# Fitting a minibinder to tRNA-(Ms[2]io[6]A)-hydroxylase

This site on tRNA-(Ms[2]io[6]A)-hydroxylase from Bacteroidota poses a problem of mixed chemistry. Its largely helical surface sets nonpolar side chains beside hydroxyl groups and charges of both signs, so a binder must cover greasy patches without stranding polar groups away from water. Every structure and outcome here comes from computation, with nothing measured at the bench.

Target sequence: MLGLQLPSDPRWAHAASMRMDAILTDHCWCEQKAASTAISLMIGYPELDDLVKAMSALAREEMSHFEMVHAHLMKRGLKLGNDNKDEYVARIKTFFPPGGHRMTRLVHRLLIAALIEARSCERFRLLSSVLEDEELSTFYSRLMVSEANHYTMFLQFARQYGDLKQVNALWQELLAFEAKVLLEFNRPQFIHG

Starting minibinder, 63 residues: ESEIEALGRATKDMTEEQLEEMHRQFQAWRKANGRPDLFAYIQSPEFKVLHAKFVAENARRRR

A model of the two together, with the target as the first chain:
């Protein structure tokens, strides 16, 4: 179950598998956005030594994933292509109002990051299961491990920096909200469509 | 413990070489077993044997 309340429509995976050129472009930019998030977190909270160490390592890992996805594009004779807004992420971010105490905002950002990792892991699971291209199927299976480790790390930091009971309650509310957001999307050219 | 937590815990200390080996064994295993997913594999006896090997390798590296 990956902790998510609503599984993706399996029709997304089938449709996405027929649009891998678009999926690879979107995926490549998702990796860049993940690296940018890691960099932003360490910039915003330089006093948190463990977070800074983890986010600098994460940024390097996400850029290595970017390079791998880009290599798959080049093998197919394709250019990187243009970035598109991740509308799913934009909608998820609306769950938390702007403002508030600095450390509370960090907890909110970590919970959102954990959620994105969980959904990405679930989408990569689906791609790995439906793709006939064994190399790509294997590639997405490898990325599931990375997403699972990132998920665990983000949730662990959220629980470390926030009040454990409040964080666990917020996490359940965020999962319920995410299920509602997921129903708004049916765009198989995007990892989070 | 959720599936994603189990996957994270089982793999967090693996080296790149160990992850590559695990993935090779997973792909062969899933073909032989009706194509179950990675979450099923990490619960399998085959994975438990491989994981114990990796734990022993990592312990030797810390020395």
């Amino acid at each position: 179950m990956l902790g998510l309340q609503l599984p993706s429509d399996p029709r997304w995976a089938h449709a996405a598998s027929m649009r891998m050129d678009a999926i690879l472009t979107d995926h490549c930019w998702c990796e860049q956005k993940a690296a940018s998030t890691a960099i932003s977190l360490m910039i915003g909270y330089p006093e948190l030594d463990d977070l800074v160490k983890a986010m600098s390592a994460l940024a390097r890992e996400e850029m290595s994933h970017f390079e791998m996805v880009h290599a798959h594009l080049m093998k197919r004779g394709l250019k990187l292509g243009n970035d598109n807004k991740d509308e799913y992420v934009a909608r998820i971010k609306t769950f938390f109002p702007p403002g508030g105490h600095r450390m509370t905002r960090l907890v909110h950002r970590l919970l959102i990051a954990a959620l994105i990792e969980a959904r990405s892991c679930e989408r990569f699971r689906l791609l790995s299961s439906v793709l006939e291209d064994e190399e790509l199927s294997t590639f997405y299976s490898r990325l599931m491990v990375s997403e699972a480790n990132h998920y665990t790390m983000f949730l662990q930091f959220a629980r470390q920096y926030g009040d454990l009971k409040q964080v666990n309650a917020l996490w359940q509310e965020l999962l319920a909200f995410e299920a509602k957001v997921l129903l708004e999307f049916n765009r198989p050219q995007f990892i989070h469509g | 413990e959720s599936e994603i937590e189990a996957l994270g815990r089982a793999t967090k200390d693996m080296t790149e070489e160990q992850l590559e080996e695990m993935h090779r064994q997973f792909q062969a295993w899933r073909k032989a077993n009706g194509r179950p997913d990675l979450f099923a594999y990490i619960q399998s006896p085959e994975f438990k044997v491989l994981h114990a090997k990796f734990v022993a390798e990592n312990a030797r590296r810390r020395r």

Each round makes one or more substitutions in the reference, the best design so far, and is judged against it. Target residues are marked as such, and all others belong to the binder.

## Helix 2 and the target's polar surface

Round 1. What does R30L do in helix 2?

Result: It is expected to hurt binding badly. R30 lightly brushes target S128 and S137, whereas the leucine variant cannot be placed on the target with confidence. Leucine may suit these hydroxyl groups poorly because its side chain cannot form hydrogen bonds, though such light contacts hardly explain so large a loss.

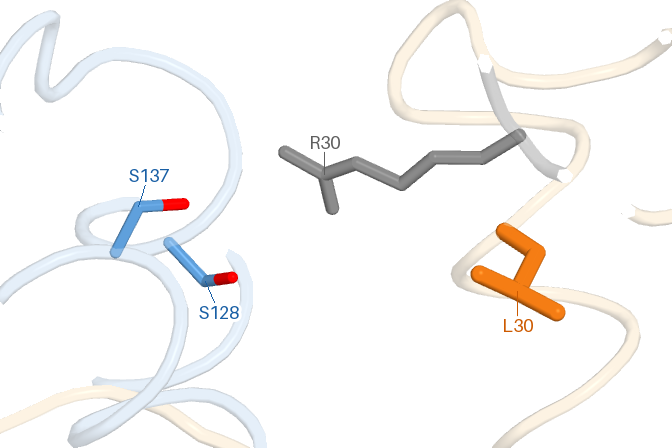
R30L near target S128 and S137, with the variant overlaid on the earlier pose, the old side chain gray, the new one orange and target residues blue. In every panel, a dashed line is a polar contact in that particular model; the text counts only contacts that most of the models share.

Round 2. How does L19K, also in helix 2, fare?

Result: Predicted binding is improved, and L19K enters the reference. Leucine and lysine both just graze target V145, so the contacts leave the gain unexplained.

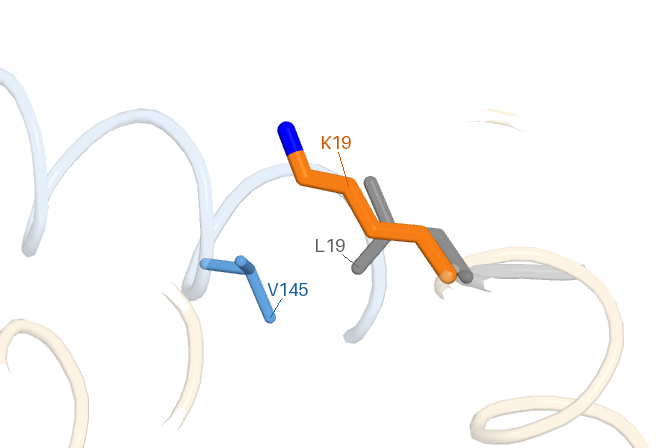
L19K beside target V145.

Round 3. What follows from Q27K, further along that helix?

Result: It is predicted to boost binding and is carried forward. Q27 hydrogen-bonds to target T138 and S141 and rests against the threonine, while K27 only skims target E134 and T138. However, R30 gains a salt bridge to target E134. That pairing, with extra positive charge near the acid, may outweigh the lost hydrogen bonds.

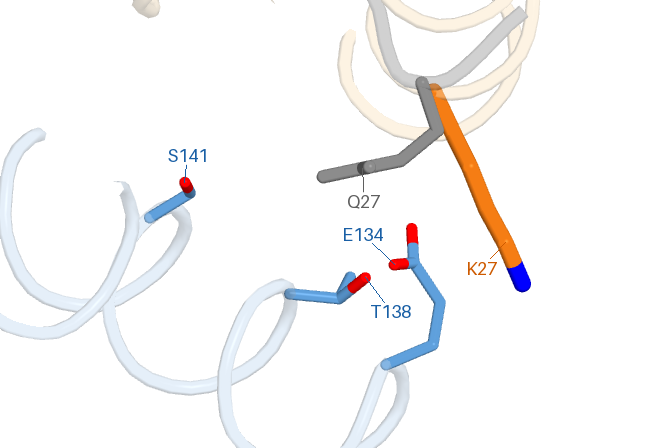
Q27K with target E134, T138 and S141.

Round 4. What happens with S2R+R30Y, in the N-terminal loop and helix 2?

Result: Predicted binding is sharply reduced. S2 lightly touches target L2 and G3, but R2 finds no lasting partner. Y30 keeps the hydrogen bond to target S137 and leans on target T138, yet the salt bridges from both R30 and R35 to target E134 disappear. New contacts by F26, K27 and R35 do not compensate. Lost charge pairing is a plausible cause, although the two substitutions are not tested separately.

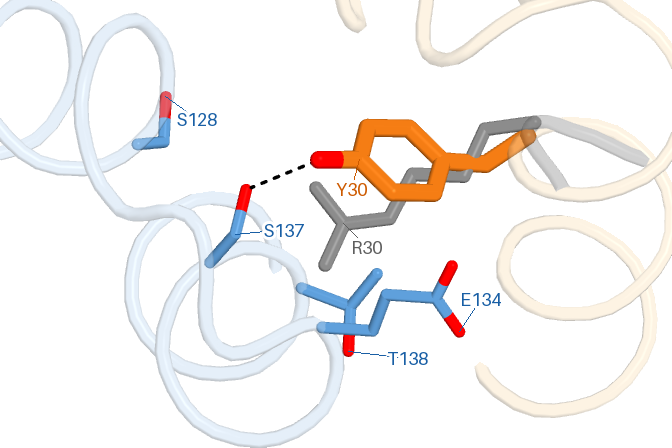
R30Y with target S128, E134, S137 and T138, the old binder overlaid on the new pose.

## Around the target's arginines

Round 5. How does K19R+D37Y, in helix 2 and the loop after it, compare?

Result: The pair is predicted to diminish binding greatly. R19 sits more firmly against target V145 than lysine does. Y37 lies against target R125 and S129, giving up the salt bridge that D37 makes to that arginine. This suggests that added packing is a poor trade for the charge pair, though either substitution could contribute.

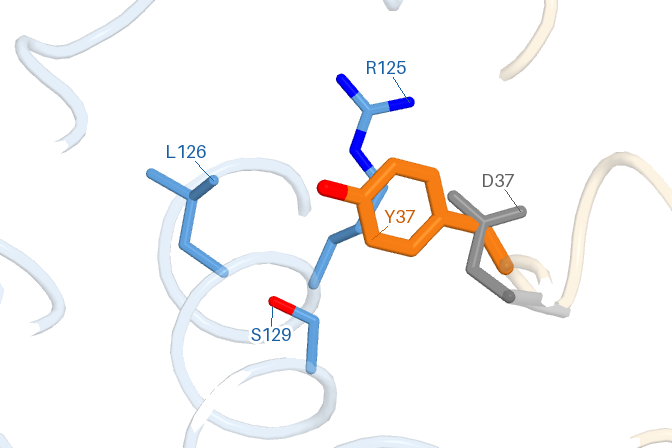
D37Y with target R125, L126 and S129.

Round 6. What about E5K+D37N, in helix 1 and that same loop?

Result: A large reduction in binding is predicted. In the reference, E5 rests on target Y151 and D37 pairs with target R125, but the variant has no reliable bound arrangement. Asparagine keeps roughly the shape of aspartate without its charge, which again hints that the salt bridge matters. The charge reversal at position 5 could also be responsible.

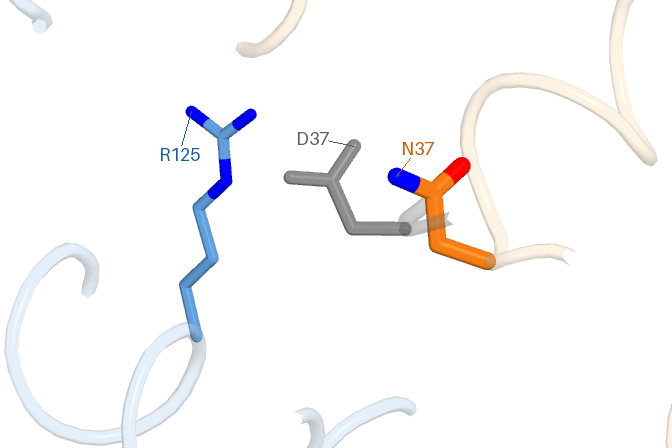
D37N beside target R125.

Round 7. What does reversing a helix 2 charge with K27D do?

Result: It is expected to hurt binding. D27 exchanges lysine's faint contacts with target E134 and T138 for a salt bridge to target R142. Although H23, K31 and R35 gain contacts, R30 loses its bridge to target E134, L38 leaves target M144, and E3 stops packing against target L2. The new salt bridge seems to cost more elsewhere than it earns.

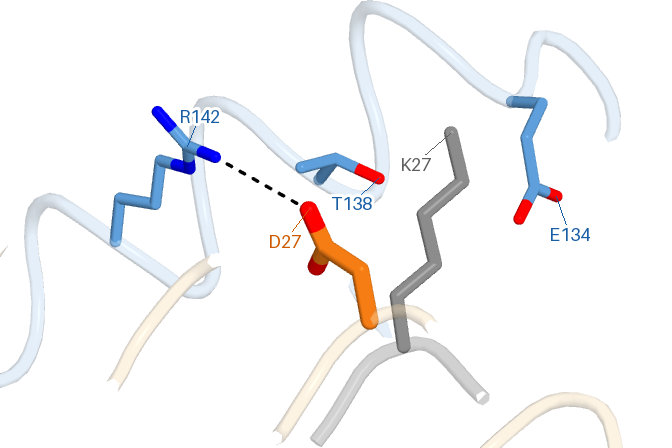
K27D with target E134, T138 and R142.

Round 8. How does the design respond to E20Y in helix 2?

Result: Predicted binding is reduced. E20 forms a salt bridge with target R142, while tyrosine makes no stable contact. The likely cost is a charge pair removed with nothing in its place.

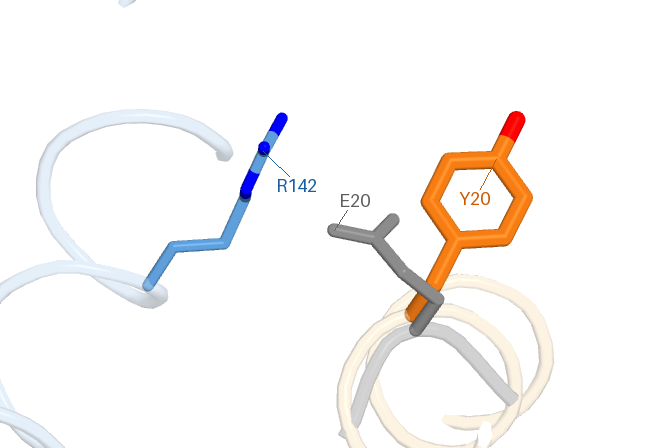
E20Y near target R142.

Round 9. One helical turn along, what is the effect of H23M?

Result: It is expected to help binding, and joins L19K and Q27K in the reference. Histidine lies against target R142, and methionine extends that contact to target S141. The salt bridge to target R142 passes from E20 to E16, K19 settles against the same arginine despite their like charges, and E5 leaves target Y151. A flexible, nonpolar side chain may fit this surface more closely, though the surrounding rearrangement could matter too.

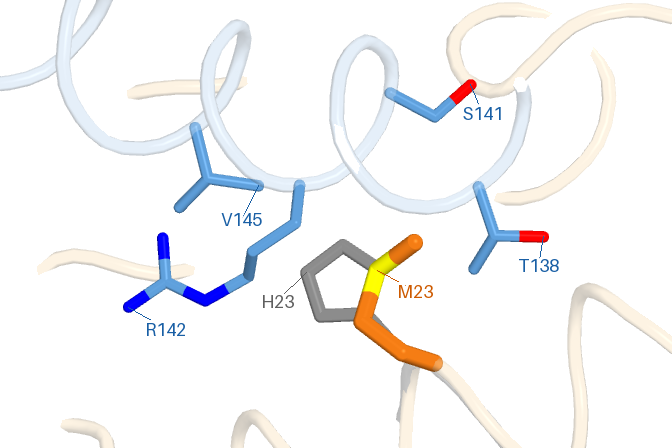
H23M with target T138, S141, R142 and V145.

## The nonpolar patch and positions away from it

Round 10. What comes of M23F+L38Q, in helices 2 and 3?

Result: Together they are predicted to diminish binding substantially. F23 keeps contact with target R142 but exchanges target S141 for V145. Q38 meets target S141 and V145 instead of target M144, which leucine covers, and the bridge to target R142 returns from E16 to E20. Losing nonpolar contact with the target's methionine may be costly, but the rigid ring at position 23 could share the blame.

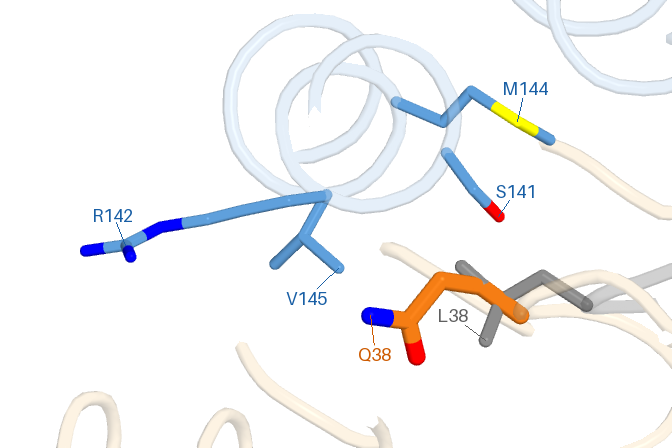
L38Q with target S141, R142, M144 and V145.

Round 11. How does L7Q in helix 1 turn out?

Result: Predicted binding is greatly reduced. L7 nestles against target M144, V145 and A148, and with glutamine no dependable pose emerges. All of those partners are nonpolar, so an amide buried among them would probably shed water without gaining replacement hydrogen bonds.

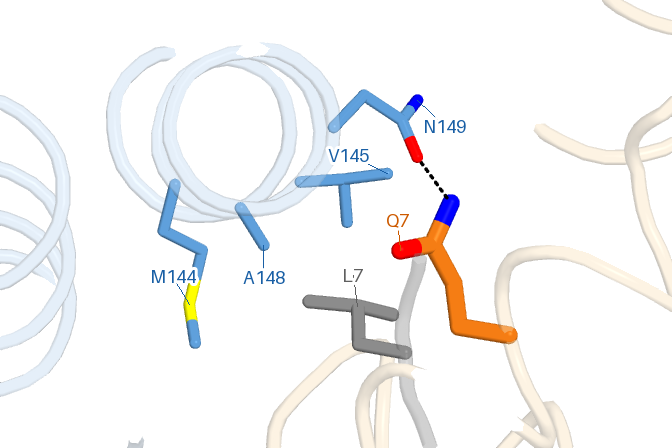
L7Q with target M144, V145, A148 and N149.

Round 12. What does I4R do, a turn earlier in helix 1?

Result: It is expected to hurt binding severely. I4 fits among target L2, A118, C121, A148 and Y151. Arginine retains most of these and hydrogen-bonds to the backbone of target L2, but loses target C121. Elsewhere, L38 parts from target M144, and R30 loses a hydrogen bond to target T138. A long, charged side chain appears ill suited to this mostly nonpolar pocket.

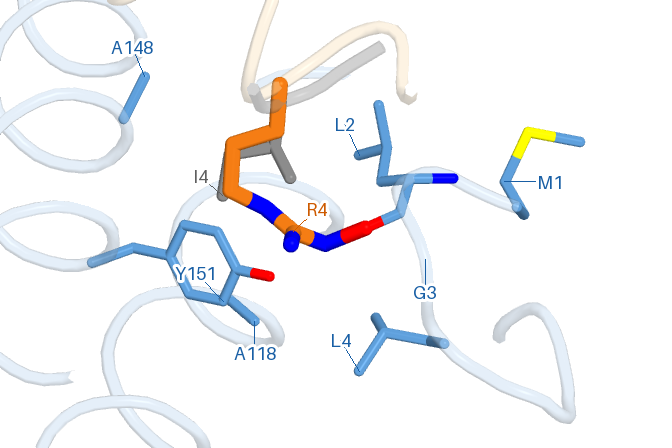
I4R among target residues including L2, A118, A148 and Y151.

Round 13. Where does A28V in helix 2 leave the design?

Result: Predicted binding is essentially unchanged, and the reference keeps alanine. Neither residue engages the target steadily, which probably explains why the added bulk matters little.

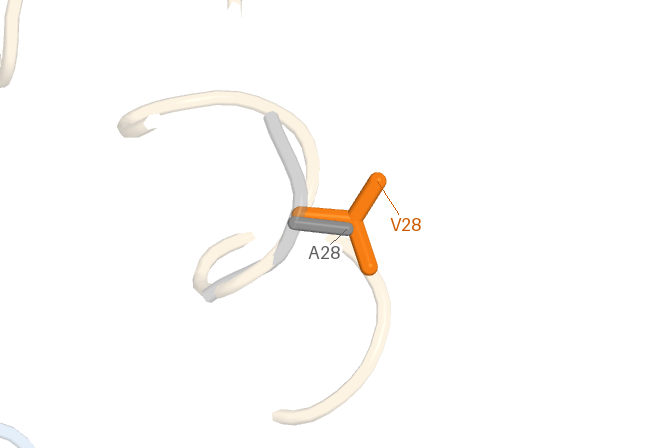
A28V, with no target residue close enough to draw.

Round 14. What is the effect of F54L in helix 4?

Result: It is expected neither to help nor to hurt appreciably, so F54 stays. Position 54 has no persistent target contact in either form. F26 gains contact with target S141, without evident benefit.

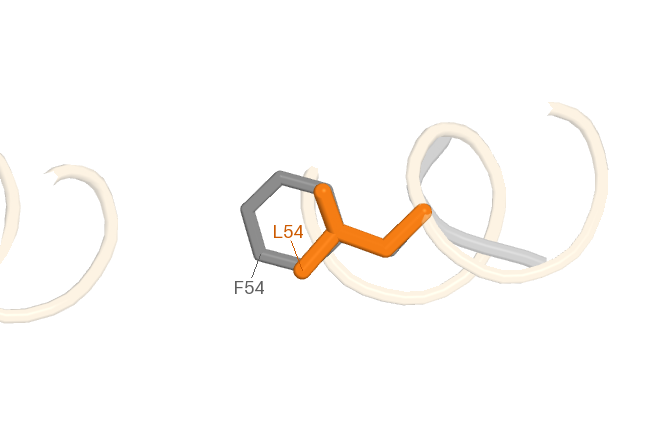
F54L, with no target residue within drawing range.

Round 15. Back in helix 1, how does I4W fare?

Result: Tryptophan is predicted to diminish binding steeply. It keeps isoleucine's contacts with target L2 and C121, but trades target A118, A148 and Y151 for target M1, R125 and M144. L7 also loses target M144 and A148, and T11 loses its hydrogen bond to target N149. Taken with I4R, this suggests that size and shape matter here as well as nonpolar character.

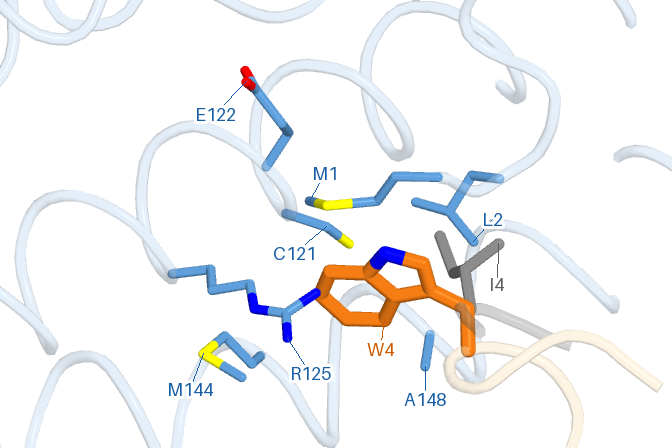
I4W among target residues including M1, L2, C121, R125 and M144.

## The borders of the nonpolar patch

Round 16. What happens when helix 1 takes E3N+G8A?

Result: Predicted binding is improved, and both substitutions enter the reference. E3 touches target L2 and forms a salt bridge with target R125, while N3 holds no steady contact. A8 packs against target A148, N149 and T152, which glycine scarcely reaches. F26 also gains packing with target S141, as does D37 with target R125. Alanine's methyl group may fill a small gap and steady the helix, but neither substitution can be credited alone.

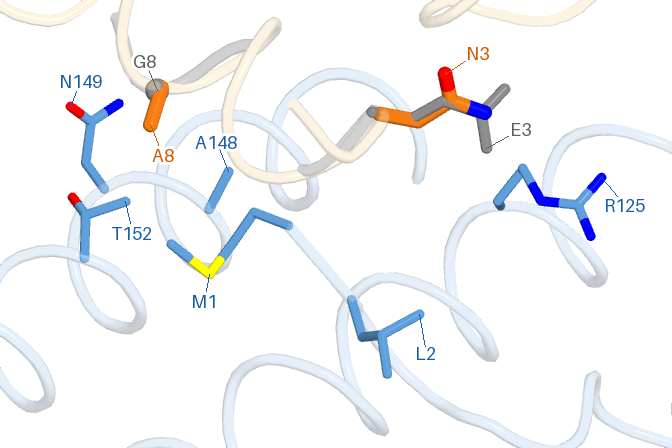
E3N+G8A with target M1, L2, R125, A148, N149 and T152.

Round 17. How does K27F+F39M, in helices 2 and 3, compare?

Result: This pair is expected to hurt binding. K27 rests against target E134 in the reference, whereas F27 lies on target T138, S141 and R142. E20 replaces E16 as the salt-bridge partner of target R142, and K19 moves off that arginine. M39 retains phenylalanine's contacts with target R125 and M144. Removing positive charge near target E134 may matter, as with K27D, but so may losing the ring at position 39.

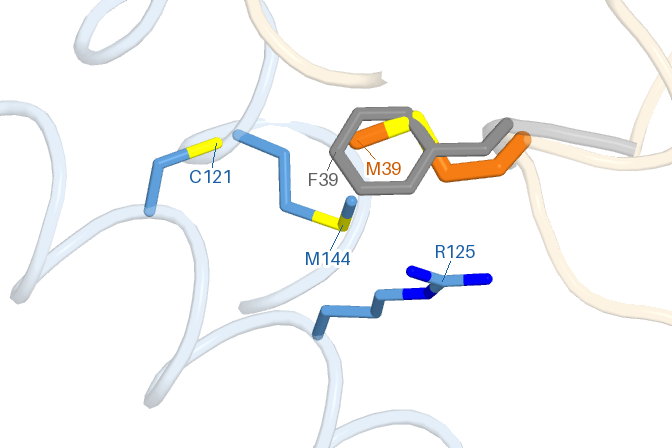
F39M with target C121, R125 and M144.

Round 18. What does K12H do in the loop after helix 1?

Result: It leaves predicted binding about the same and is not kept. Both side chains make only glancing contact with target N149, so the interface probably has little to gain or lose from the swap.

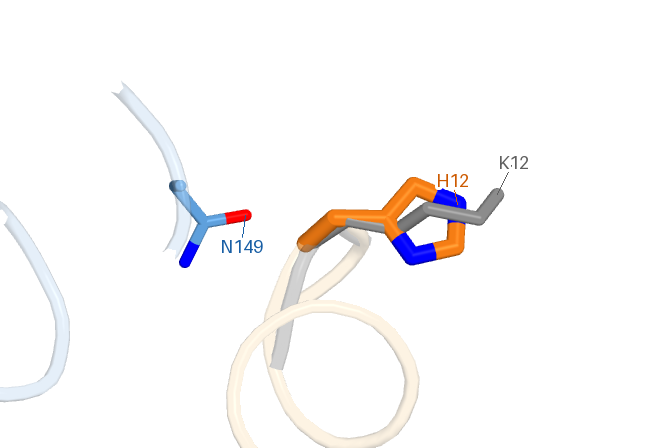
K12H beside target N149.

## The whole interface

The best design is the reference from round 16, carrying E3N+G8A+L19K+H23M+Q27K. Its predicted binding is greatly improved over the start, and its interface is modelled with confidence.

Final sequence: ESNIEALARATKDMTEEQKEEMMRQFKAWRKANGRPDLFAYIQSPEFKVLHAKFVAENARRRR

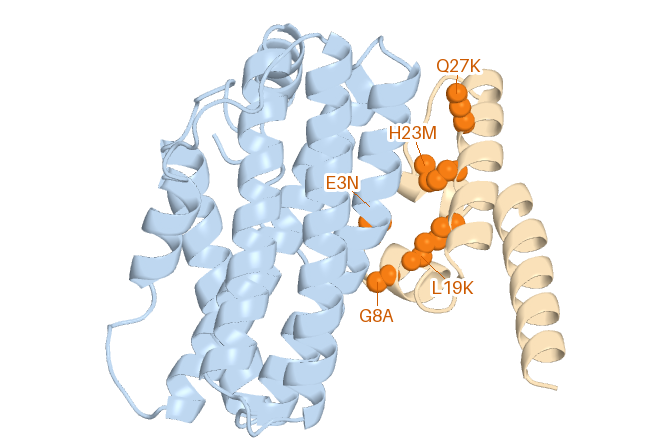
The final complex, with the target pale blue, the binder pale orange and side chains that differ from the start as orange spheres.

The predictions favor a closely fitted nonpolar core. Medium-sized aliphatic side chains suit it: I4 among target A118, C121, A148 and Y151, and L7 against target M144, V145 and A148. L38 and F39 also cover target M144. At the edge, T11 hydrogen-bonds to target N149 and the small A8 packs beside it, an alanine tested only together with N3.

Around that core, the favored designs largely complement the target's charges. R30 and R35 pair with target E134, with K27 alongside. D37 pairs with target R125, although its importance is inferred only from double substitutions, and a glutamate at position 16 or 20 meets target R142. Flexible methionine is preferred to histidine at position 23, against target S141 and R142, and lysine to leucine at position 19, for reasons the contacts leave open.

The predictions argue against charged or oversized side chains at position 4, a polar one at 7, an acid at 27, tyrosine at 20, and loss of charge at 30 or 37. They favor new contacts that leave the nonpolar core and the charge pairing at target E134 intact.